# Design review: a helical minibinder against TorD

A tyrosine on a helix near the C-terminus marks this site on the chaperone protein TorD from Aeromonas salmonicida. Hydrophobic side chains surround it, and the target's N-terminal helix brings charged residues alongside.

Target sequence: MQEFLATSERRAELYWWFATLFSAELSDKQIAEYDSYDVRSFLKSLSTLDPMRPAVTELNEAIARLLVRDERATALAADFKGLFLADTAVQPYESAHLDASSLGRMQQRLVRLAIDVSAKYPQPVDHLGVELDLMGNLIIRAAEAPSADQREQWLGEQEAVLHGHLLAWFPHFEVACRAADPFGFYGASARLLGVFLTMDANYLSLVKPASSAD

Starting binder, 75 residues: SMDRGAKAFLLILGLANEMQNFLKRTKNEEPKEEIEEIMKELREKILEGSEKIIEIAEEFKKRAREIIDDDEDDN

Predicted starting complex, target first:
Amino acid sequence: MQEFLATSERRAELYWWFATLFSAELSDKQIAEYDSYDVRSFLKSLSTLDPMRPAVTELNEAIARLLVRDERATALAADFKGLFLADTAVQPYESAHLDASSLGRMQQRLVRLAIDVSAKYPQPVDHLGVELDLMGNLIIRAAEAPSADQREQWLGEQEAVLHGHLLAWFPHFEVACRAADPFGFYGASARLLGVFLTMDANYLSLVKPASSAD
Amino acid sequence: SMDRGAKAFLLILGLANEMQNFLKRTKNEEPKEEIEEIMKELREKILEGSEKIIEIAEEFKKRAREIIDDDEDDN
């Protein structure tokens, strides 16, 4: 198996995990899964990376509090609503942190790529969850590309979304989310995502060097 | 429970981060170009499915240490 394929599958998994996490409330069953061997092992494996370790530690502490929280599913859903849906919410949309052209740029990109996210995401296409899910889609397209030229195209699309969309606004969202989160689960998750985006930008610079840019 | 694919992911993600951060701190163009050549080799082995990635990681760490030692000796 190619290392590029294996790395791509794990990158896509992370992007989809975060996309799901910020797009919808967690059920009690989903909360309970954070105590599973699989999730604990996954987070432990990420902590072997020095840049991720403090964020994983914070998230694990929040998970421990969440698992024993009274009426945890209802309480966490209230956190989600207060953070992301209320009139005073932290706005999980690029256009709320940059400018109104952000939504149009994402709409044009999805049309050009022939990607329809509406069945999975009812939110506007500049929502954090949509931008994260798009990264996962582009990662798999690069991994499945039949030629080096097509692979390079899909790697270029990943760089464009990561730098031109996600990293352009996510650091501001992370600060706001951490400041506004009373319980700390979503704030810790946003911290870990921020570290991952930075590390993934370094990965993309390695596998898609800017030498072809003029 | 950690399979070979997960181990490769963690090694490569970690190594890419170390290499890129080293480049950002490196002031002289000649050592910077040397590390960039090692990174090009790593890119090829990642894309071609070579088991030589550990050897490239060791080469990078050895050369990065030598660059640091040379800077200290110049003081």

That tyrosine is Tyr203, and the binder's first helix meets it with Ile12 and Ala16. The second helix lies against target Phe4, Leu206 and Val207, while the third reaches target Glu3. All structures and changes in binding described here are computed, with none measured. Each round modifies the working design, the best one so far.

## The hydrophobic patch around target Phe4 and Tyr203

Round 1 tries I46V/D73A. Binder Ile46, in the second helix, rests on target Phe4, while Asp73, in the third, has no lasting target contact. With the pair in place, the target is predicted to be engaged worse than by the starting design, which is kept. Binder Val46 touches target Val207 instead, and binder Asn17 loses its hydrogen bond to target Asn202. The smaller side chain may let this pose shift, though neither substitution is isolated.

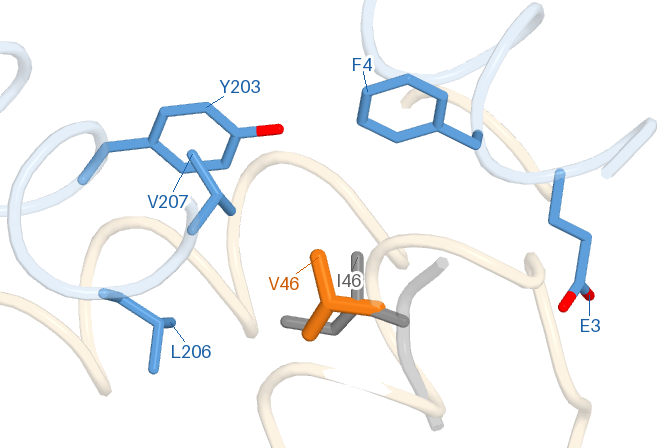
I46V, with the old side chain in gray, the new one in orange, and target residues including Phe4 and Val207 in blue. Only one of the repeated predictions is pictured each time, with dashes for its possible hydrogen bonds; the description keeps to bonds found in a majority of the models.

Round 2 introduces L13M/Q20F/E51P. On the binder's first helix, Leu13 touches target Met199, and Gln20 lies against target Asn202 and Ser205. Binder Glu51, in a loop, only grazes target Glu3. The combination is a predicted gain for binding and becomes the working design. Met13 reaches target Phe196, Met199, Asp200 and Tyr203, Phe20 adds target Leu206, and Pro51 makes no stable contact. A flexible methionine and a broad ring plausibly cover this helix more fully, and proline may stiffen the loop, but the credit cannot be divided.

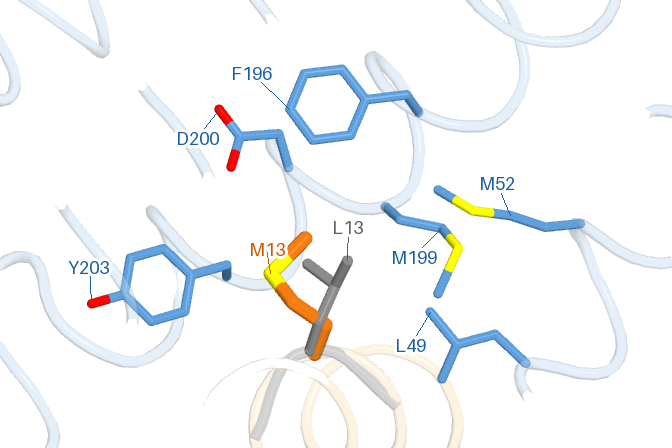
L13M among target Phe196, Met199, Asp200 and Tyr203.

Round 3 makes I46V alone, with binder Ile46 now touching target Phe4 and Val207. The computed call is no real difference, and the working design stands. Valine keeps the Phe4 contact and gives up Val207, suggesting that isoleucine's extra methyl group is dispensable in this background.

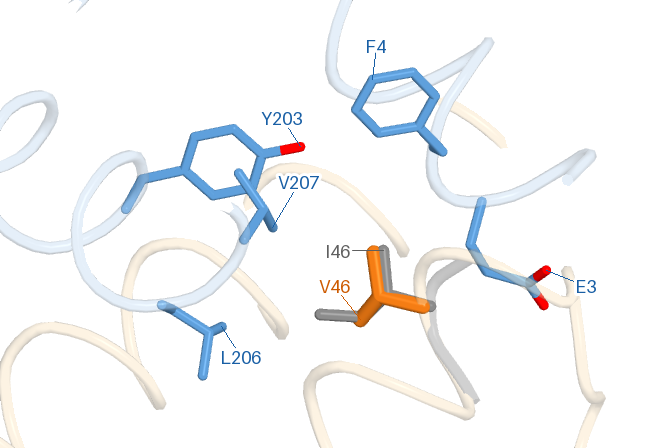
I46V beside target Phe4, Tyr203 and Val207.

## The binder's first helix and the loop before it

Round 4 tests G14M, at a first-helix glycine that brushes target Leu49. Our model estimates that binding is essentially unchanged, so glycine stays. Methionine makes equally faint contact with Leu49, so the added hydrophobic bulk apparently finds little surface to bury.

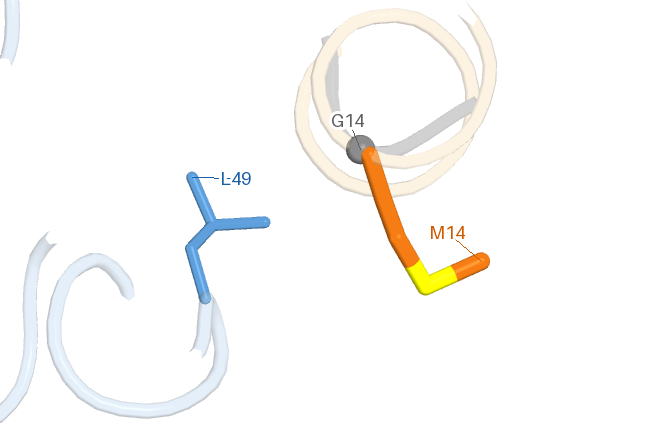
G14M near target Leu49.

Round 5 combines F9D/F20L. Binder Phe9 lies across target Thr7, Arg10, Arg11 and Leu14, and binder Phe20 covers target Asn202, Ser205 and Leu206. The predicted verdict is roughly unchanged binding, and both phenylalanines are retained. Asp9 still touches Thr7 and Arg10 and hydrogen bonds to the backbone of Arg11, while Leu20 lets go of Leu206. An acid may suit the nearby arginines well enough to offset the lost ring, although the two substitutions could mask each other.

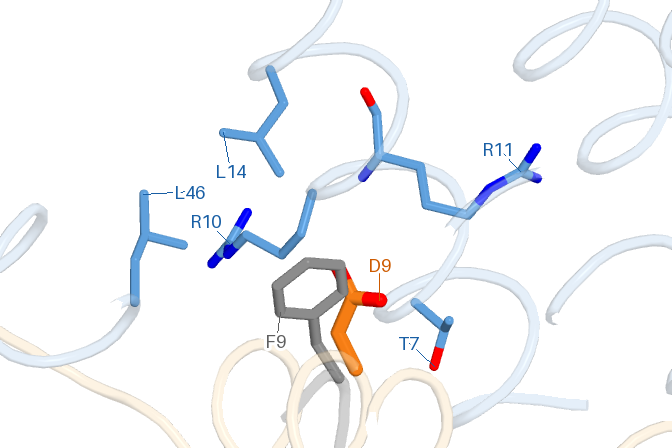
F9D facing target Thr7, Arg10, Arg11 and Leu14.

Round 6 makes D3E in the binder's opening loop. Asp3, which began in a salt bridge with target Arg10, is only marginally in contact with it at this stage. With D3E in place, the target is expected to be engaged about as well as by the working design, which is kept. The longer acid finds no steady partner, suggesting that little depends on this peripheral contact.

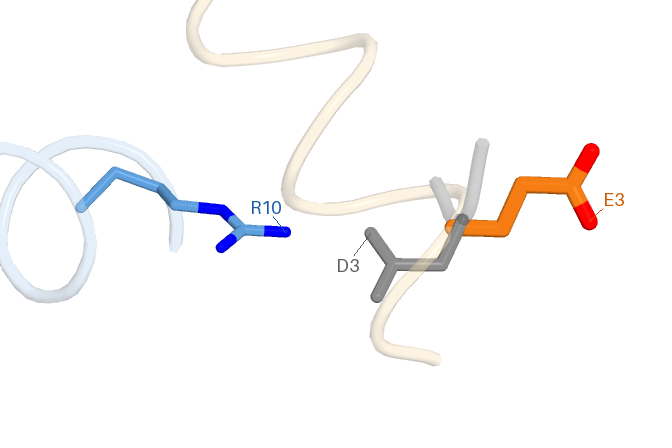
D3E near target Arg10.

Round 7 tries I12Y, where binder Ile12 sits against target Glu3 and Tyr203. The substitution is a large predicted loss for binding and is dropped. Tyr12 touches the same residues, but other contacts disappear: binder Phe9 with target Thr7, binder Leu42 with target Leu206, and the hydrogen bond from binder Asn17 to target Asn202. The ring is probably too bulky for this space and displaces the surrounding interface.

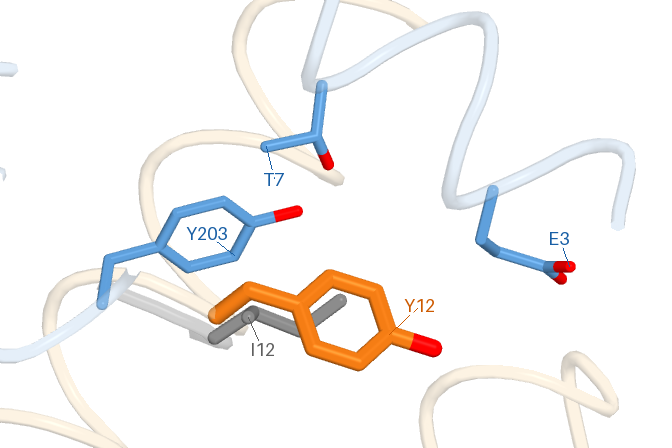
I12Y among target Glu3, Thr7 and Tyr203.

## The edge near target Glu3

Round 8 makes I54V in the binder's third helix, where Ile54 has no persistent contact with the target. The modelled call is no appreciable difference, and isoleucine stays. Valine also remains off the interface, as might be expected of a conservative trim at this position.

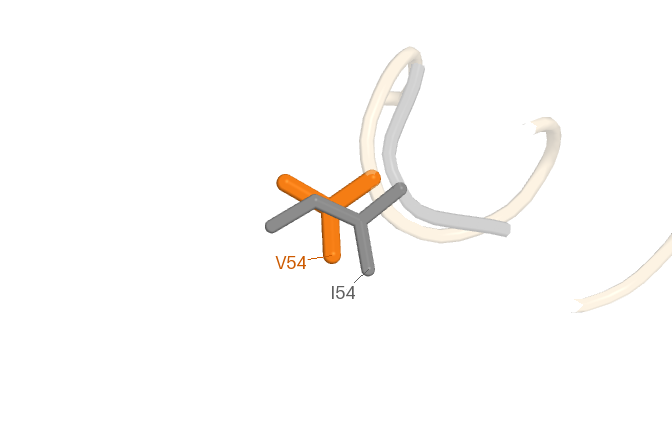
I54V, with no target residue close enough to be shown.

Round 9 tests S50Y in the loop between the binder's second and third helices, where Ser50 skims target Glu3. Our model estimates little or no change in binding, so the substitution is not adopted. Tyrosine likewise only skims Glu3. A larger side chain here does not seem to buy useful packing.

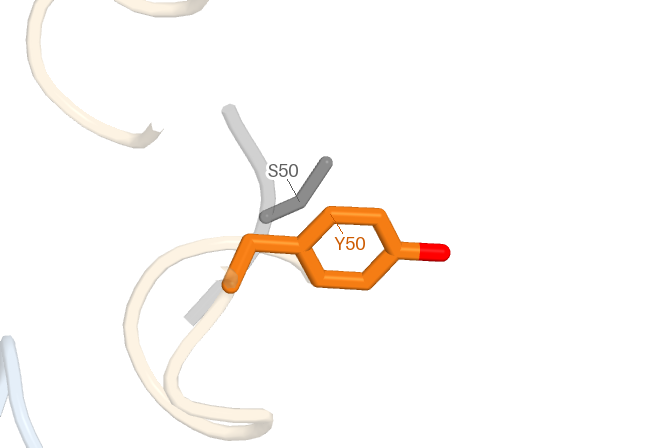
S50Y, with no target residue within drawing range.

Round 10 introduces I53R in the third helix, where binder Ile53 leans on target Glu3. The predicted verdict is improved binding, and Arg53 joins the working design. Arginine preserves the packing against Glu3 and adds a salt bridge to it. The likely advantage is that its aliphatic stem does the work of isoleucine while its positive tip complements the carboxylate. As a lone substitution, it can take the credit.

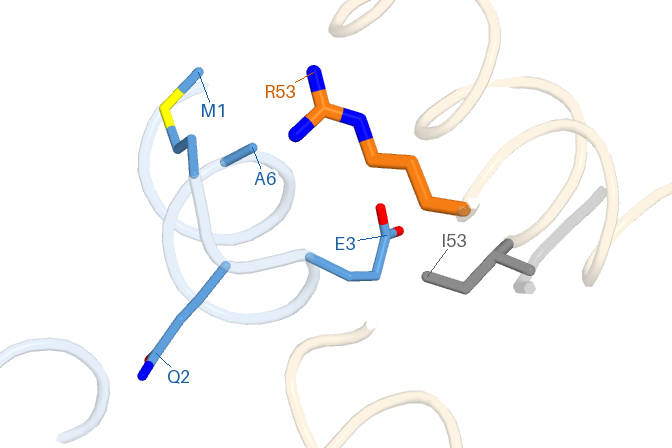
I53R near target Met1, Gln2 and Glu3, with the old binder laid onto the new pose.

## The flanks at target Arg10 and Phe4

Round 11 pairs A6E/I46V. Binder Ala6, in the first helix, lightly touches target Arg10, and binder Ile46 contacts target Glu3, Phe4 and Val207. With both in place, the target is predicted to be engaged worse than by the working design, so neither is kept. Glu6 hydrogen bonds to target Ser45, while Val46 loses Val207 and gains a backbone hydrogen bond with Phe4. The salt bridge from binder Asp3 to target Arg10, present again in the working design, is lost. Glutamate may crowd this flank, but its effect is not isolated.

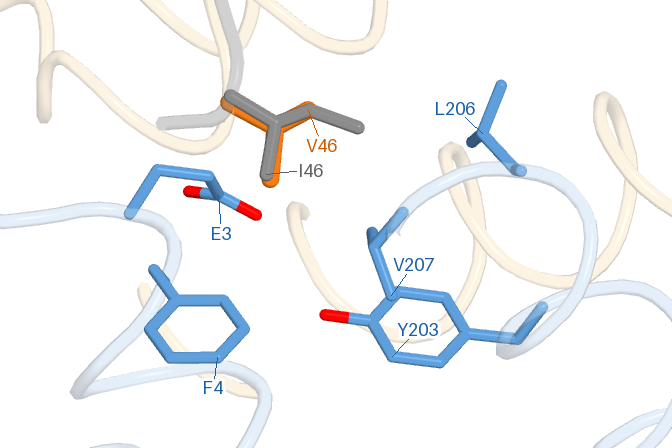
I46V alongside target Glu3, Phe4 and Val207.

Round 12 tries A6E/D71Y, replacing the same alanine near target Arg10 and a third-helix aspartate with no regular target partner. This pair is a modelled loss for binding and is set aside. Binder Glu6 lies against target Arg10 and again hydrogen bonds to target Ser45, while Tyr71 stays off the interface. Binder Ile46 loses target Glu3 and Val207. Two losses sharing A6E cast suspicion on the glutamate, whose new hydrogen bond may not repay the cost of accommodating a larger, charged group.

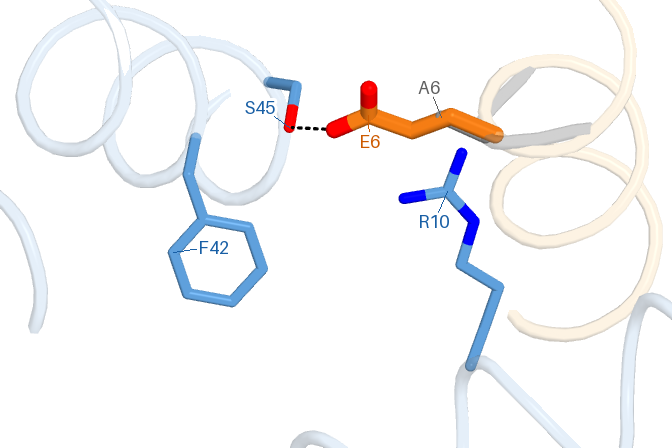
A6E among target Arg10, Phe42 and Ser45.

## Along the target helix from Phe196 to Val207

Round 13 makes M2Q/M13I. Binder Met2, in the opening loop, rests on target Ser45, and binder Met13 spans target Met199, Asp200 and Tyr203. The computed call is far worse, and both methionines stay. Ile13 touches target Phe196 and Met199 but misses Asp200 and Tyr203, while Gln2 trades Ser45 for a backbone hydrogen bond with target Arg10. A shorter, branched side chain at position 13 probably lacks methionine's reach, as leucine did, though M2Q may share the blame.

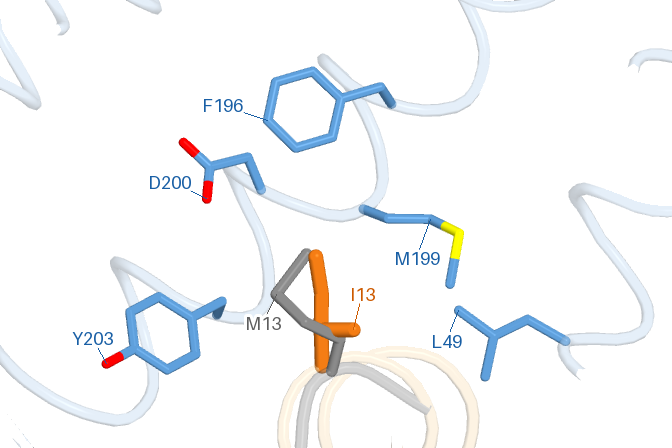
M13I beside target Phe196, Met199, Asp200 and Tyr203.

Round 14 combines I12R/M39D. Binder Ile12 contacts target Glu3 and Tyr203, and binder Met39, in the second helix, covers target Leu206. Our model estimates that the pair sharply diminishes binding, and it is discarded. The complex cannot be placed reliably, so there are no new contacts to interpret. Putting charges at two hydrophobic packing positions is a plausible cause, and either or both could be responsible.

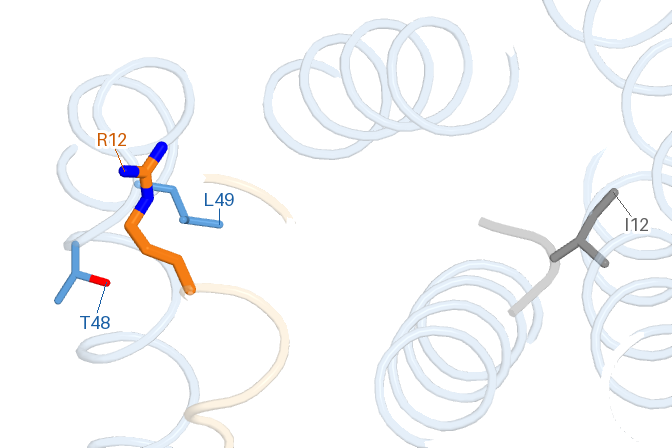
I12R with target Thr48 and Leu49, the old binder laid onto the new pose.

Round 15 returns to I46V/D73A. Binder Ile46 touches target Glu3, Phe4 and Val207, and binder Asp73 still has no stable partner on the target. The predicted verdict is improved binding, and both substitutions are carried forward. Val46 keeps only Phe4, and Ala73 remains off the interface. Elsewhere, binder Phe9 leaves target Arg10 and gains target Phe196 and Tyr203, while binder Ala6 settles against Arg10. The smaller valine may allow the first helix to seat differently, but the contacts at the substituted positions do not explain the gain. The same pair was a predicted loss in round 1, so its effect appears to depend on the rest of the binder.

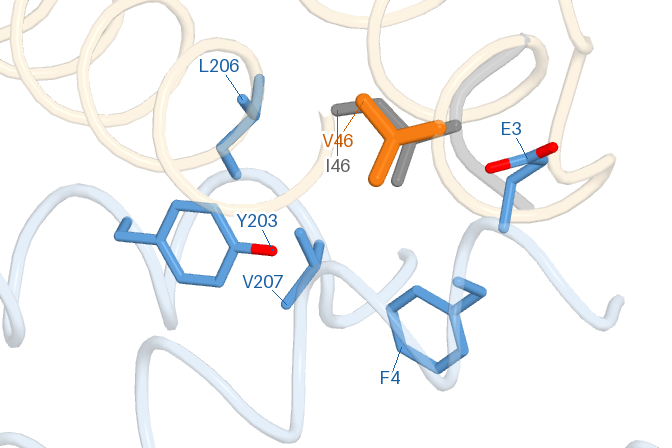
I46V with target Phe4, Tyr203, Leu206 and Val207.

## The interface as a whole

The best design overall comes from round 15 and carries L13M/Q20F/I46V/E51P/I53R/D73A. It is predicted to bind far better than the starting design, and its interface is modelled with confidence.

Final sequence: SMDRGAKAFLLIMGLANEMFNFLKRTKNEEPKEEIEEIMKELREKVLEGSPKRIEIAEEFKKRAREIIDDDEADN

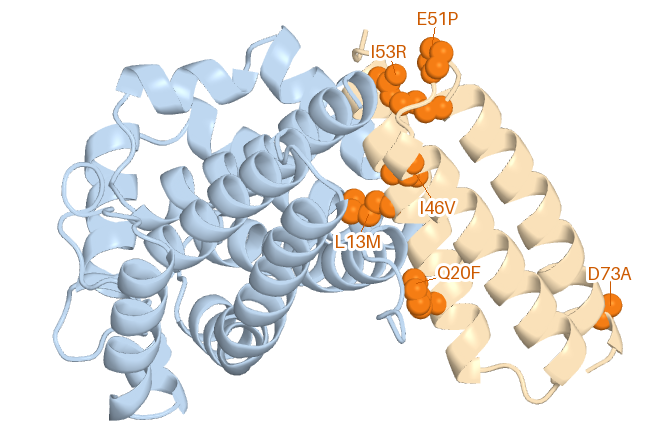
The final complex, with the target in pale blue, the binder in pale orange and the side chains that differ from the start as orange spheres.

The predictions favor a closely fitted hydrophobic face around target Tyr203. On the binder's first helix, that means a compact aliphatic residue such as isoleucine at 12 and a long, flexible one such as methionine at 13. Phenylalanines at 9 and 20 extend this face, although replacing both was tolerated in an earlier background. Binder Ala16, Met39, Leu42 and Arg43 enclose target Leu206, while positions 46 and 47 supply aliphatic cover for target Phe4. The choice of valine or isoleucine at 46 needs checking in each new background.

Among polar contacts, the predictions favor arginine at binder position 53, opposite target Glu3, and the best design retains the hydrogen bond from binder Asn17 to target Asn202. They show no benefit from extra bulk at binder positions 14 or 50, and they argue clearly against tyrosine at 12. On the less direct evidence of paired substitutions, they also disfavor glutamate at 6, isoleucine at 13, and charges at 12 and 39.